Scientist: The target is a YdhG-like domain-containing protein: MNIKKPTTINEYIGSFPNDVQEILEEIRMTIQKAAPDAKEKISYSMPAFDQNGIVVYFAAFKNHIGLYALPSGHETFKEELSKYKSGKGSVQFPLNEPMPFALITKIVKFRVKENLEKKVKI

The starting design is a 71-residue minibinder: GREARLKRLRFLIALQKERIYNAIVAKKDAVEAMGGNPSERDLRILADMERLLPVKKAKLRRLKRAYRRAL

Modelled complex:
């Protein structure tokens, strides 16, 4: 059965097994608390938060959560992210380990600050 | 005025270049994260990234054309 393209974060999360839904909801709530003025959206068929531009994306893969904080977010937190598998603009949090909610909070707050500073330059 | 418009266009061009770079990095990272056996959901993510990259590049070309016309 083909999975429908989600149009909301609720629809995206609802397409997963219950244990993954719980993790995704906790991540969503963590981002909401860190970025209370950000807007929820779907981008690239993934949950995303936007405040003067993309703050972060996140998605569930087979064995991990991918958090996409853009290259600038990853570089800023490079040392704290070093224990995780990562790309240039993203990090993988294994589903079989506790989610690092405090670190996610720090990353999201940094990305919001970065976006707001670019707005001031205009 | 003309100088204000040129300044705004230079900023928008730089911003669009950054957005294109971020999109390229996001696609590369997603391919690596999915591994050798991507799900249907994974393939949809990649398809969206591939579809939207040319759109972002076309916007950059339009911004550059607008800048040249304002010179």
């Amino acid at each position: 059965m083909n999975i429908k393209k989600p149009t909301t974060i609720n629809e995206y999360i609802g397409s997963f097994p219950n244990d993954v839904q719980e993790i995704l909801e906790e991540i969503r709530m963590t981002i909401q608390k860190a970025a209370p003025d950000a807007k929820e959206k779907i981008s690239y068929s993934m949950p995303a938060f936007d405040q003067n531009g993309i703050v972060v994306y996140f998605a569930a893969f087979k064995n991990h959560i991918g958090l996409y904080a853009l290259p600038s977010g990853h570089e800023t937190f490079k040392e704290e992210l070093s224990k995780y598998k990562s790309g240039k603009g993203s990090v993988q949090f294994p589903l079989n380990e506790p989610m690092p909610f405090a670190l996610i909070t720090k990353i999201v707050k940094f990305r919001v600050k970065e976006n707001l500073e670019k707005k001031v330059k205009i | 005025g003309r100088e204000a418009r040129l300044k705004r266009l230079r900023f928008l061009i730089a911003l669009q270049k950054e957005r294109i770079y971020n999109a390229i990095v996001a696609k590369k990272d997603a391919v690596e994260a999915m591994g050798g056996n991507p799900s249907e959901r994974d393939l949809r993510i990649l398809a969206d990234m591939e579809r939207l990259l040319p759109v972002k590049k076309a916007k950059l070309r339009r911004l550059k054309r607008a800048y040249r016309r304002a010179l």

How does it sit?

Colleague: Every structure and outcome here is computed, with no binding measurements involved. Two binder helices meet the target. On the first, Asp29 hydrogen-bonds to the target's Lys88–Ser90 loop, while Tyr21 and Val25 rest against target Pro71. On the second, Arg41 hydrogen-bonds to target Ser15, Asp48 forms a salt bridge with target Lys5, and Met49 and Leu52 lie against target Tyr44.

Scientist: Binder Asn22, on the first helix, touches target Leu70. Is the interaction likely to be reinforced by p.Asn22Asp?

Colleague: Yes, likely reinforced, and this candidate becomes the working design. Asp22 touches both Leu70 and Pro71 of the target, and binder Asp29 gains contact with target Gly89. The similarly sized acid may let the helix settle more snugly.

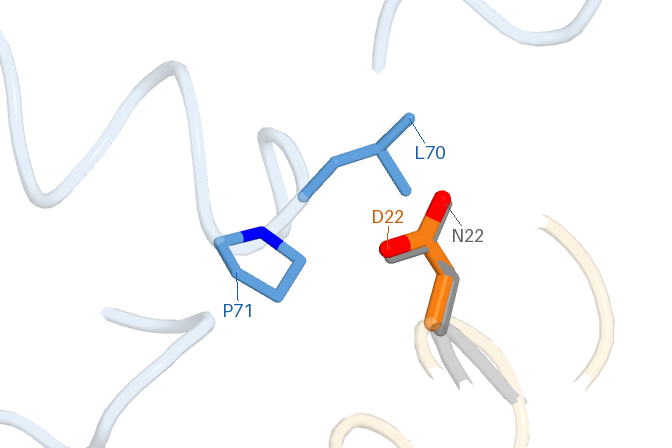
Binder p.Asn22Asp beside target Leu70 and Pro71, with the old side chain gray, the new one orange and target residues blue. Dashes in these pictures mark polar contacts in a single prediction; a bond that most other predictions lack is treated as absent in the text.

Scientist: Binder Arg41 touches target Phe16 and bonds to the backbone and side chain of target Ser15. True or false: with p.Arg41Lys, the binder no longer binds as well as the working design.

Colleague: True, it is predicted to bind less well. Lysine touches target Ile3, Ser15 and Phe16 and keeps the backbone hydrogen bond, but loses the one to the serine side chain. Arginine's branched tip probably serves both partners better.

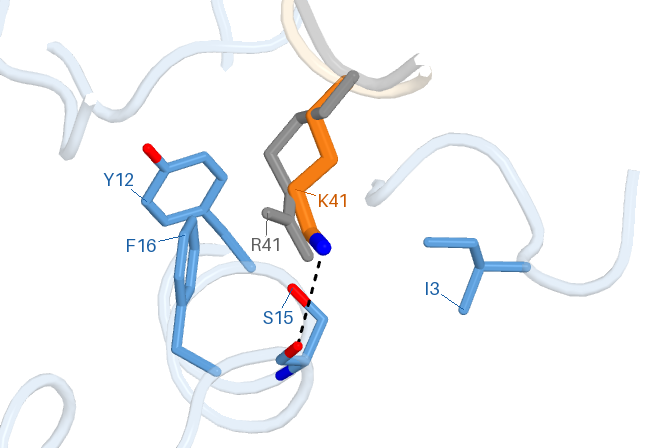
Binder p.Arg41Lys with target Ile3, Tyr12, Ser15 and Phe16.

Scientist: On the binder's first helix, Ala23 only grazes target Tyr44. Is the p.Ala23Val candidate a stronger binder than the working design?

Colleague: No, weaker in the prediction. Valine rests against target Tyr44, and binder Ile45 gains contact with target Phe61. Those added contacts don't explain the decline.

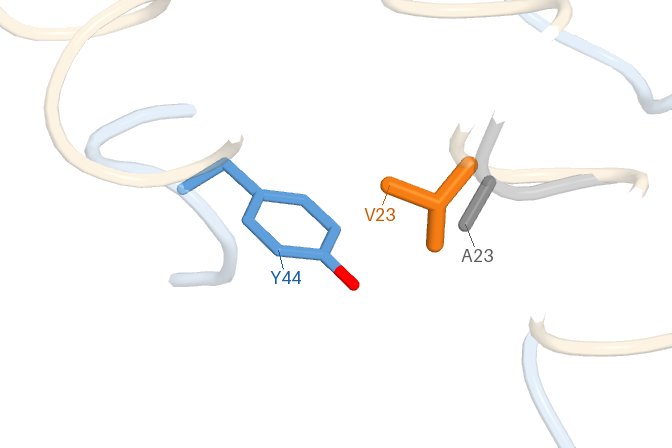
Binder p.Ala23Val beside target Tyr44.

Scientist: Binder Asp29 bonds to the backbone of target Lys88, Gly89 and Ser90, and to that serine's side chain. True or false: the p.Asp29Ser candidate binds less tightly than the working design.

Colleague: True, predicted binding is far weaker. Serine bonds to target Ser90 and touches target Tyr68, and binder Ala33 meets target Phe61, but the backbone bonds vanish. A small hydroxyl probably cannot replace a carboxylate that gathers the loop's backbone NH groups.

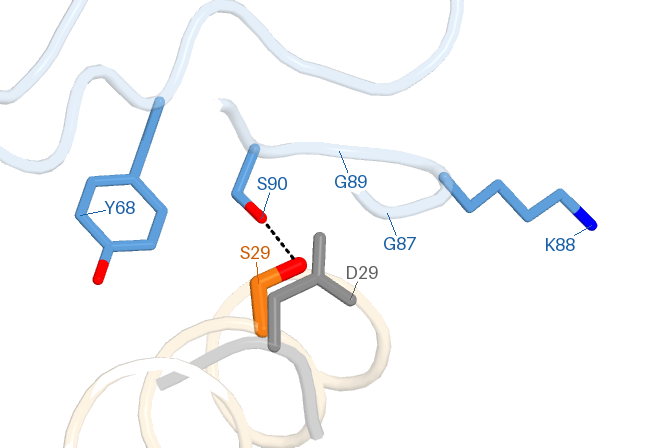
Binder p.Asp29Ser with target Tyr68 and Gly87 through Ser90.

Scientist: Binder Met34 touches target Phe61. On the second helix, Arg44 bonds to the backbone of target Ile3 and touches target Lys5 and Ser45. Are p.Met34Phe and p.Arg44Phe together likely to reinforce the interaction?

Colleague: Yes, they likely do, and both join the working design. Phe34 keeps contact with target Phe61, which binder Ile45 also reaches, and Phe44 lies along target Ile3, Lys4 and Lys5. Aromatic packing may help, as may removing a positive charge near lysines, but neither edit can be credited alone.

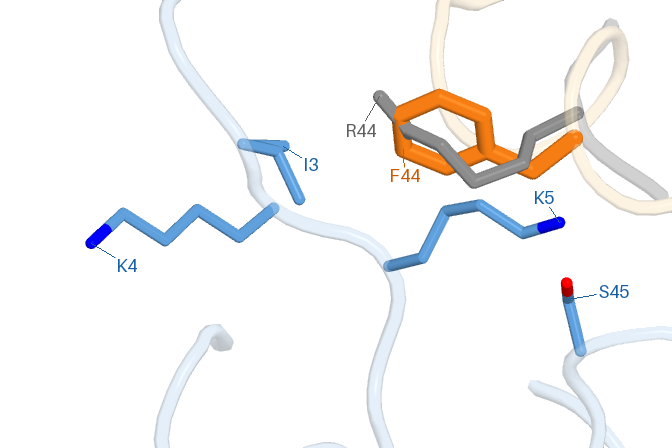
Binder p.Arg44Phe with target Ile3, Lys4, Lys5 and Ser45.

Scientist: Binder Ala30 touches target Tyr68, while Arg41 holds target Ser15. True or false: with p.Ala30Leu and p.Arg41Tyr, binding falls below the working design's.

Colleague: True, it is predicted to fall far below. Leu30 touches target Met46, Phe61 and Tyr68. Tyr41 leaves target Ser15 for Pro6, Tyr12 and a backbone bond to Ser45. Binder Phe44 and Ile45 lose target Lys4 and Phe61, respectively. Either the added bulk or the lost arginine bonds could be responsible.

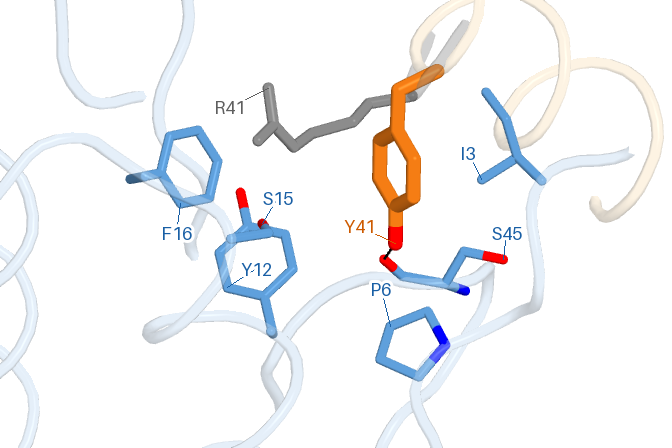
Binder p.Arg41Tyr with target Ile3, Pro6, Tyr12, Ser15, Phe16 and Ser45.

Scientist: Back at binder Asp29, which grips the target loop around Gly89, does p.Asp29Ala make a stronger binder?

Colleague: No, a far weaker one by prediction, with no reliable placement on the target. Alanine's side chain cannot hydrogen-bond, which suggests that the loop bonds help anchor the binder.

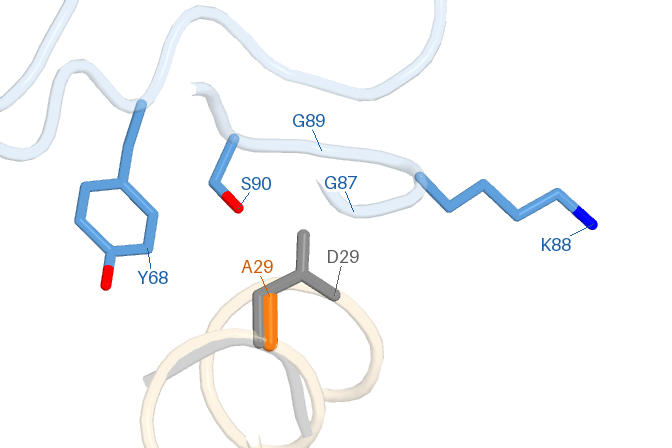
Binder p.Asp29Ala, laid onto the earlier design's pose, with target Tyr68 and Gly87 through Ser90.

Scientist: Binder Arg41 touches target Ile3 and Phe16 besides bonding to Ser15. True or false: the p.Arg41Phe candidate binds less tightly than the working design.

Colleague: True, it is expected to bind far less tightly. Its position is too uncertain to assign contacts. A phenyl ring has no hydrogen-bond donor for target Ser15, a plausible reason it fares worse than lysine.

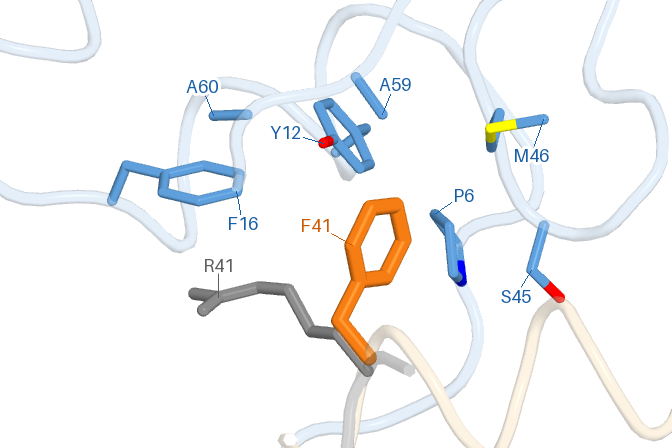
Binder p.Arg41Phe, laid onto the earlier design's pose, near target Pro6, Tyr12, Phe16, Ser45 and Met46.

Scientist: Binder Val25 touches target Pro71 and Lys88, and binder Ile45 touches target Met46 and Phe61. Is the interaction likely to be reinforced by p.Val25Gln with p.Ile45Gln?

Colleague: No, likely undermined severely, and no dependable bound arrangement emerges. Polar amides may suit these largely nonpolar contacts poorly, though the two effects cannot be separated.

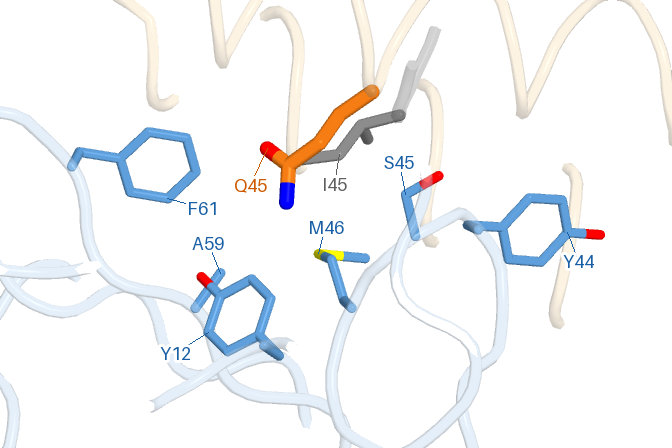
Binder p.Ile45Gln near target Tyr44, Ser45, Met46 and Phe61.

Scientist: Phe34, on the binder's first helix, rests against target Phe61. True or false: with p.Phe34Arg, the binder no longer binds as well.

Colleague: True, predicted binding is much poorer, and the binder cannot be placed with confidence. Methionine and phenylalanine both offer that target ring a nonpolar partner, so a charged group probably fits badly.

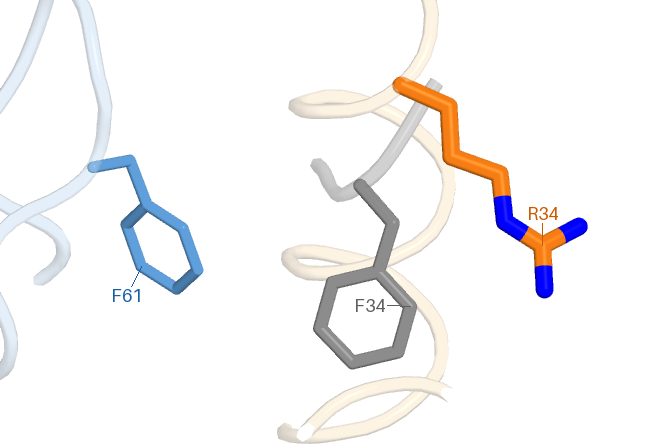
Binder p.Phe34Arg beside target Phe61.

Scientist: Earlier on that helix, Glu18 forms a salt bridge with target Lys118. Is the p.Glu18Phe candidate a stronger binder?

Colleague: No, it is modelled as far weaker. Phe18 finds no lasting contact, and binder Asp29 and Ala30 lose their packing against target Gly89 and Tyr68, respectively. The charge pair may help seat the whole helix.

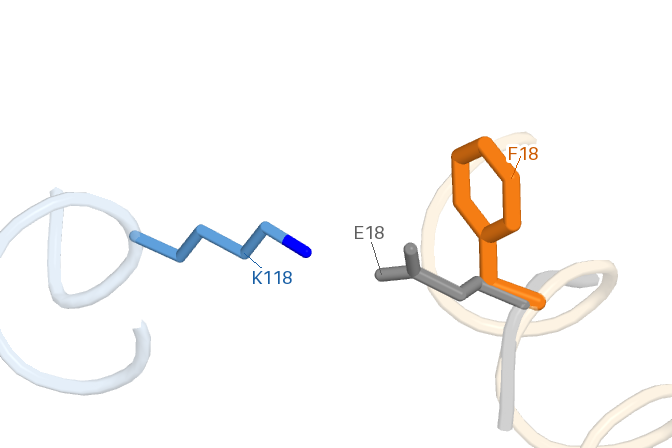
Binder p.Glu18Phe beside target Lys118.

Scientist: On the binder's second helix, Arg41 bonds to target Ser15 and Met49 touches target Tyr44. True or false: the candidate with p.Arg41Leu and p.Met49Trp binds less tightly.

Colleague: True, far less tightly in the prediction, with no trustworthy pose. Losing arginine's hydrogen bonds could be enough, so tryptophan's own effect stays unknown.

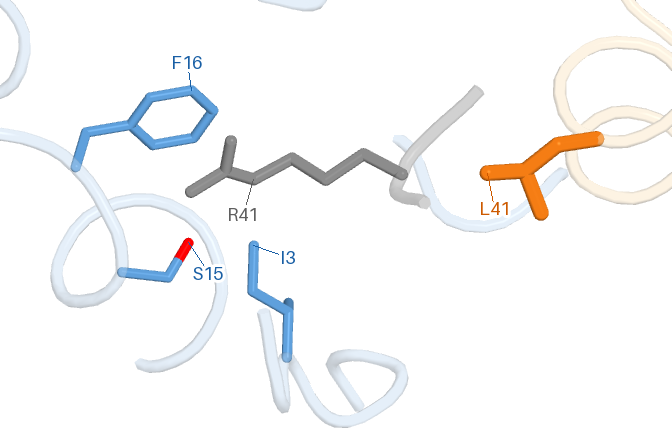
Binder p.Arg41Leu, laid onto the earlier design's pose, with target Ile3, Ser15 and Phe16.

Scientist: Ala4, near the binder's start, has no persistent target contact. Is p.Ala4Glu likely to reinforce the interaction?

Colleague: No, it likely leaves it about as is, and the edit is not kept. Glutamate makes no lasting contact either, presumably because it lies away from the interface.

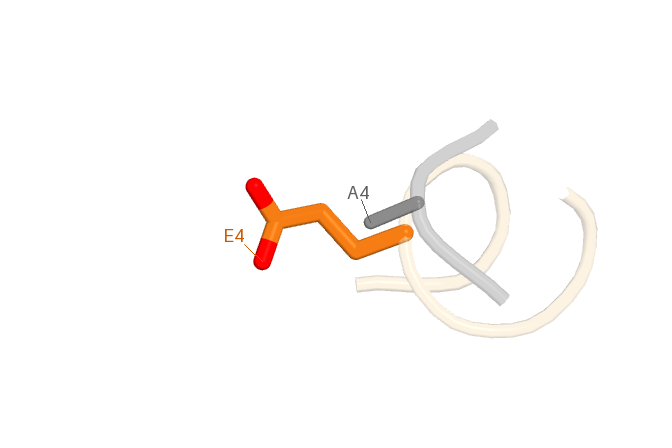
Binder p.Ala4Glu, with no target residue close enough to draw.

Scientist: Binder Ala23 brushes target Tyr44, and binder Met49 rests against it. True or false: with p.Ala23Phe and p.Met49Leu, binding falls short of the working design's.

Colleague: True, it is predicted to fall far short, and the binder's placement is uncertain. Given the valine result, position 23 may favor a small residue, but branched leucine could also fit worse than flexible methionine.

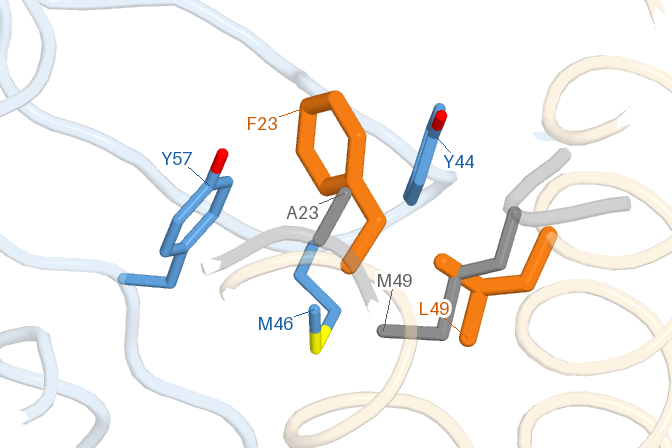
Binder p.Met49Leu and p.Ala23Phe with target Tyr44, Met46 and Tyr57.

Scientist: Asp42, on the binder's second helix, now only skims target Phe61. Is the p.Asp42Phe candidate a stronger binder?

Colleague: No, it is computed to be weaker. The new ring finds no stable partner, and binder Asp29 and Ala30 lose packing against target Gly89 and Tyr68. Why the first helix is affected is unclear.

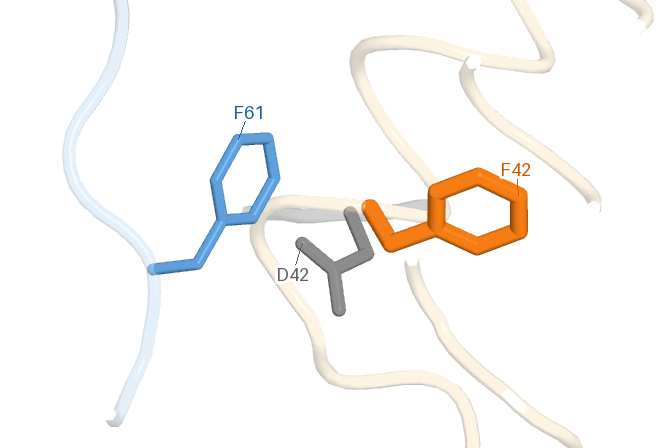
Binder p.Asp42Phe near target Phe61.

Scientist: Ala33, on the binder's first helix, touches target Phe61. True or false: the p.Ala33Asp candidate binds less tightly than the working design.

Colleague: False; it is predicted to bind more tightly and becomes the working design. Asp33 keeps that contact and hydrogen-bonds to His64, Tyr68 and Gln92 on the target's strands, while binder Arg41 adds packing against target Ser15. The carboxylate appears to satisfy polar groups that alanine cannot.

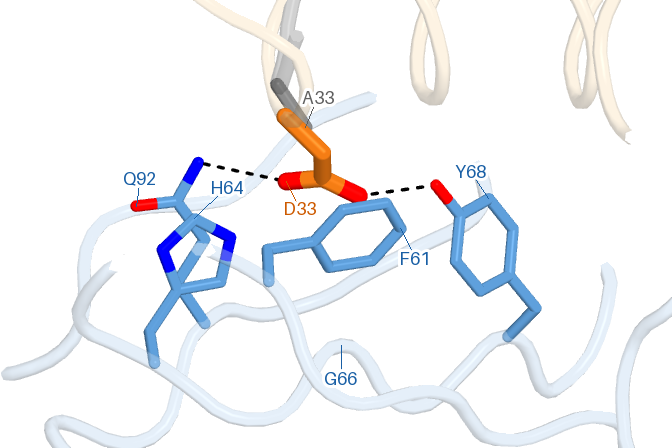
Binder p.Ala33Asp with target Phe61, His64, Gly66, Tyr68 and Gln92.

Scientist: Binder Asp29 now bonds to the backbone of target Gly89 and Ser90 and to that serine's hydroxyl. Binder Glu40 hardly reaches target Ile3. Are p.Asp29Gln and p.Glu40Trp likely to reinforce the interaction?

Colleague: No, they likely undermine it greatly. Trp40 rests on target Ile3, and Gln29 keeps the hydroxyl bond but loses the backbone ones. Binder Tyr21 also loses its bond to target Lys88. A loosened loop grip would fit the serine and alanine results, though tryptophan may contribute.

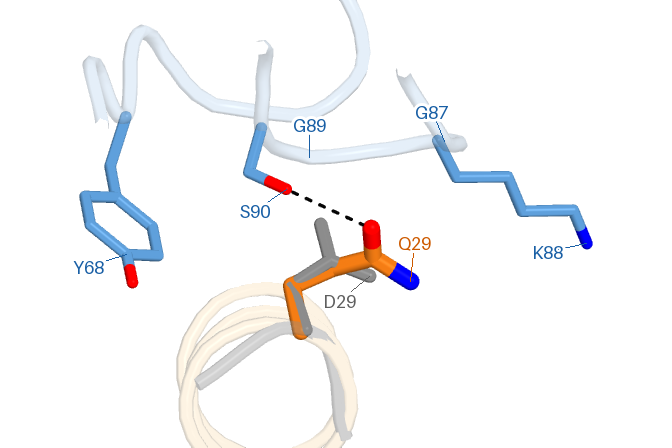
Binder p.Asp29Gln with target Tyr68 and Gly87 through Ser90.

Scientist: Which design comes out best overall?

Colleague: The one carrying p.Asn22Asp, p.Ala33Asp, p.Met34Phe and p.Arg44Phe, predicted to bind far better than the start, with a confidently modelled interface: GREARLKRLRFLIALQKERIYDAIVAKKDAVEDFGGNPSERDLFILADMERLLPVKKAKLRRLKRAYRRAL

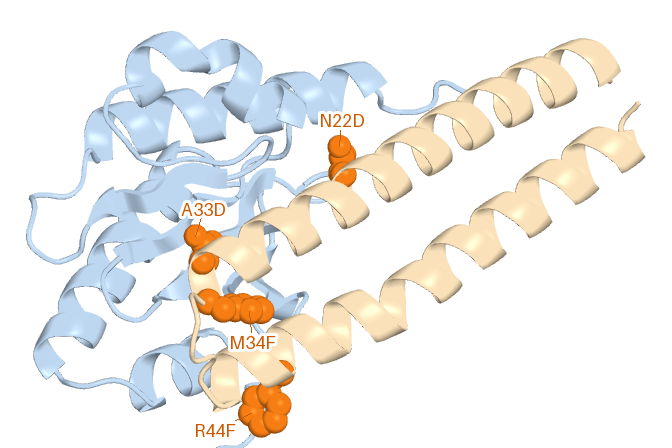
The final complex, target pale blue and binder pale orange, with side chains that differ from the start as orange spheres.

Scientist: What does this target want from a binder?

Colleague: The predictions favor precisely placed polar anchors. On the binder, these are Asp29 for the target's Gly89–Ser90 backbone, Asp33 for target His64, Tyr68 and Gln92, Glu18 for target Lys118, and Arg41 for target Ser15. Aspartate is also preferred to asparagine at binder position 22. Binder Asp48 pairs with target Lys5, though no edit tests it.

Around those anchors, the predictions favor nonpolar packing: binder Phe34 and Ile45 at target Phe61, Phe44 along target Ile3 to Lys5, Val25 at target Pro71, and Met49 at target Tyr44. Much of that evidence comes from paired edits. They argue against replacing the anchors, putting arginine at binder position 34 or phenylalanine at 42, and enlarging binder Ala23 or, less certainly, Ala30. Extra contact does not appear to repay the loss of a well-placed hydrogen bond.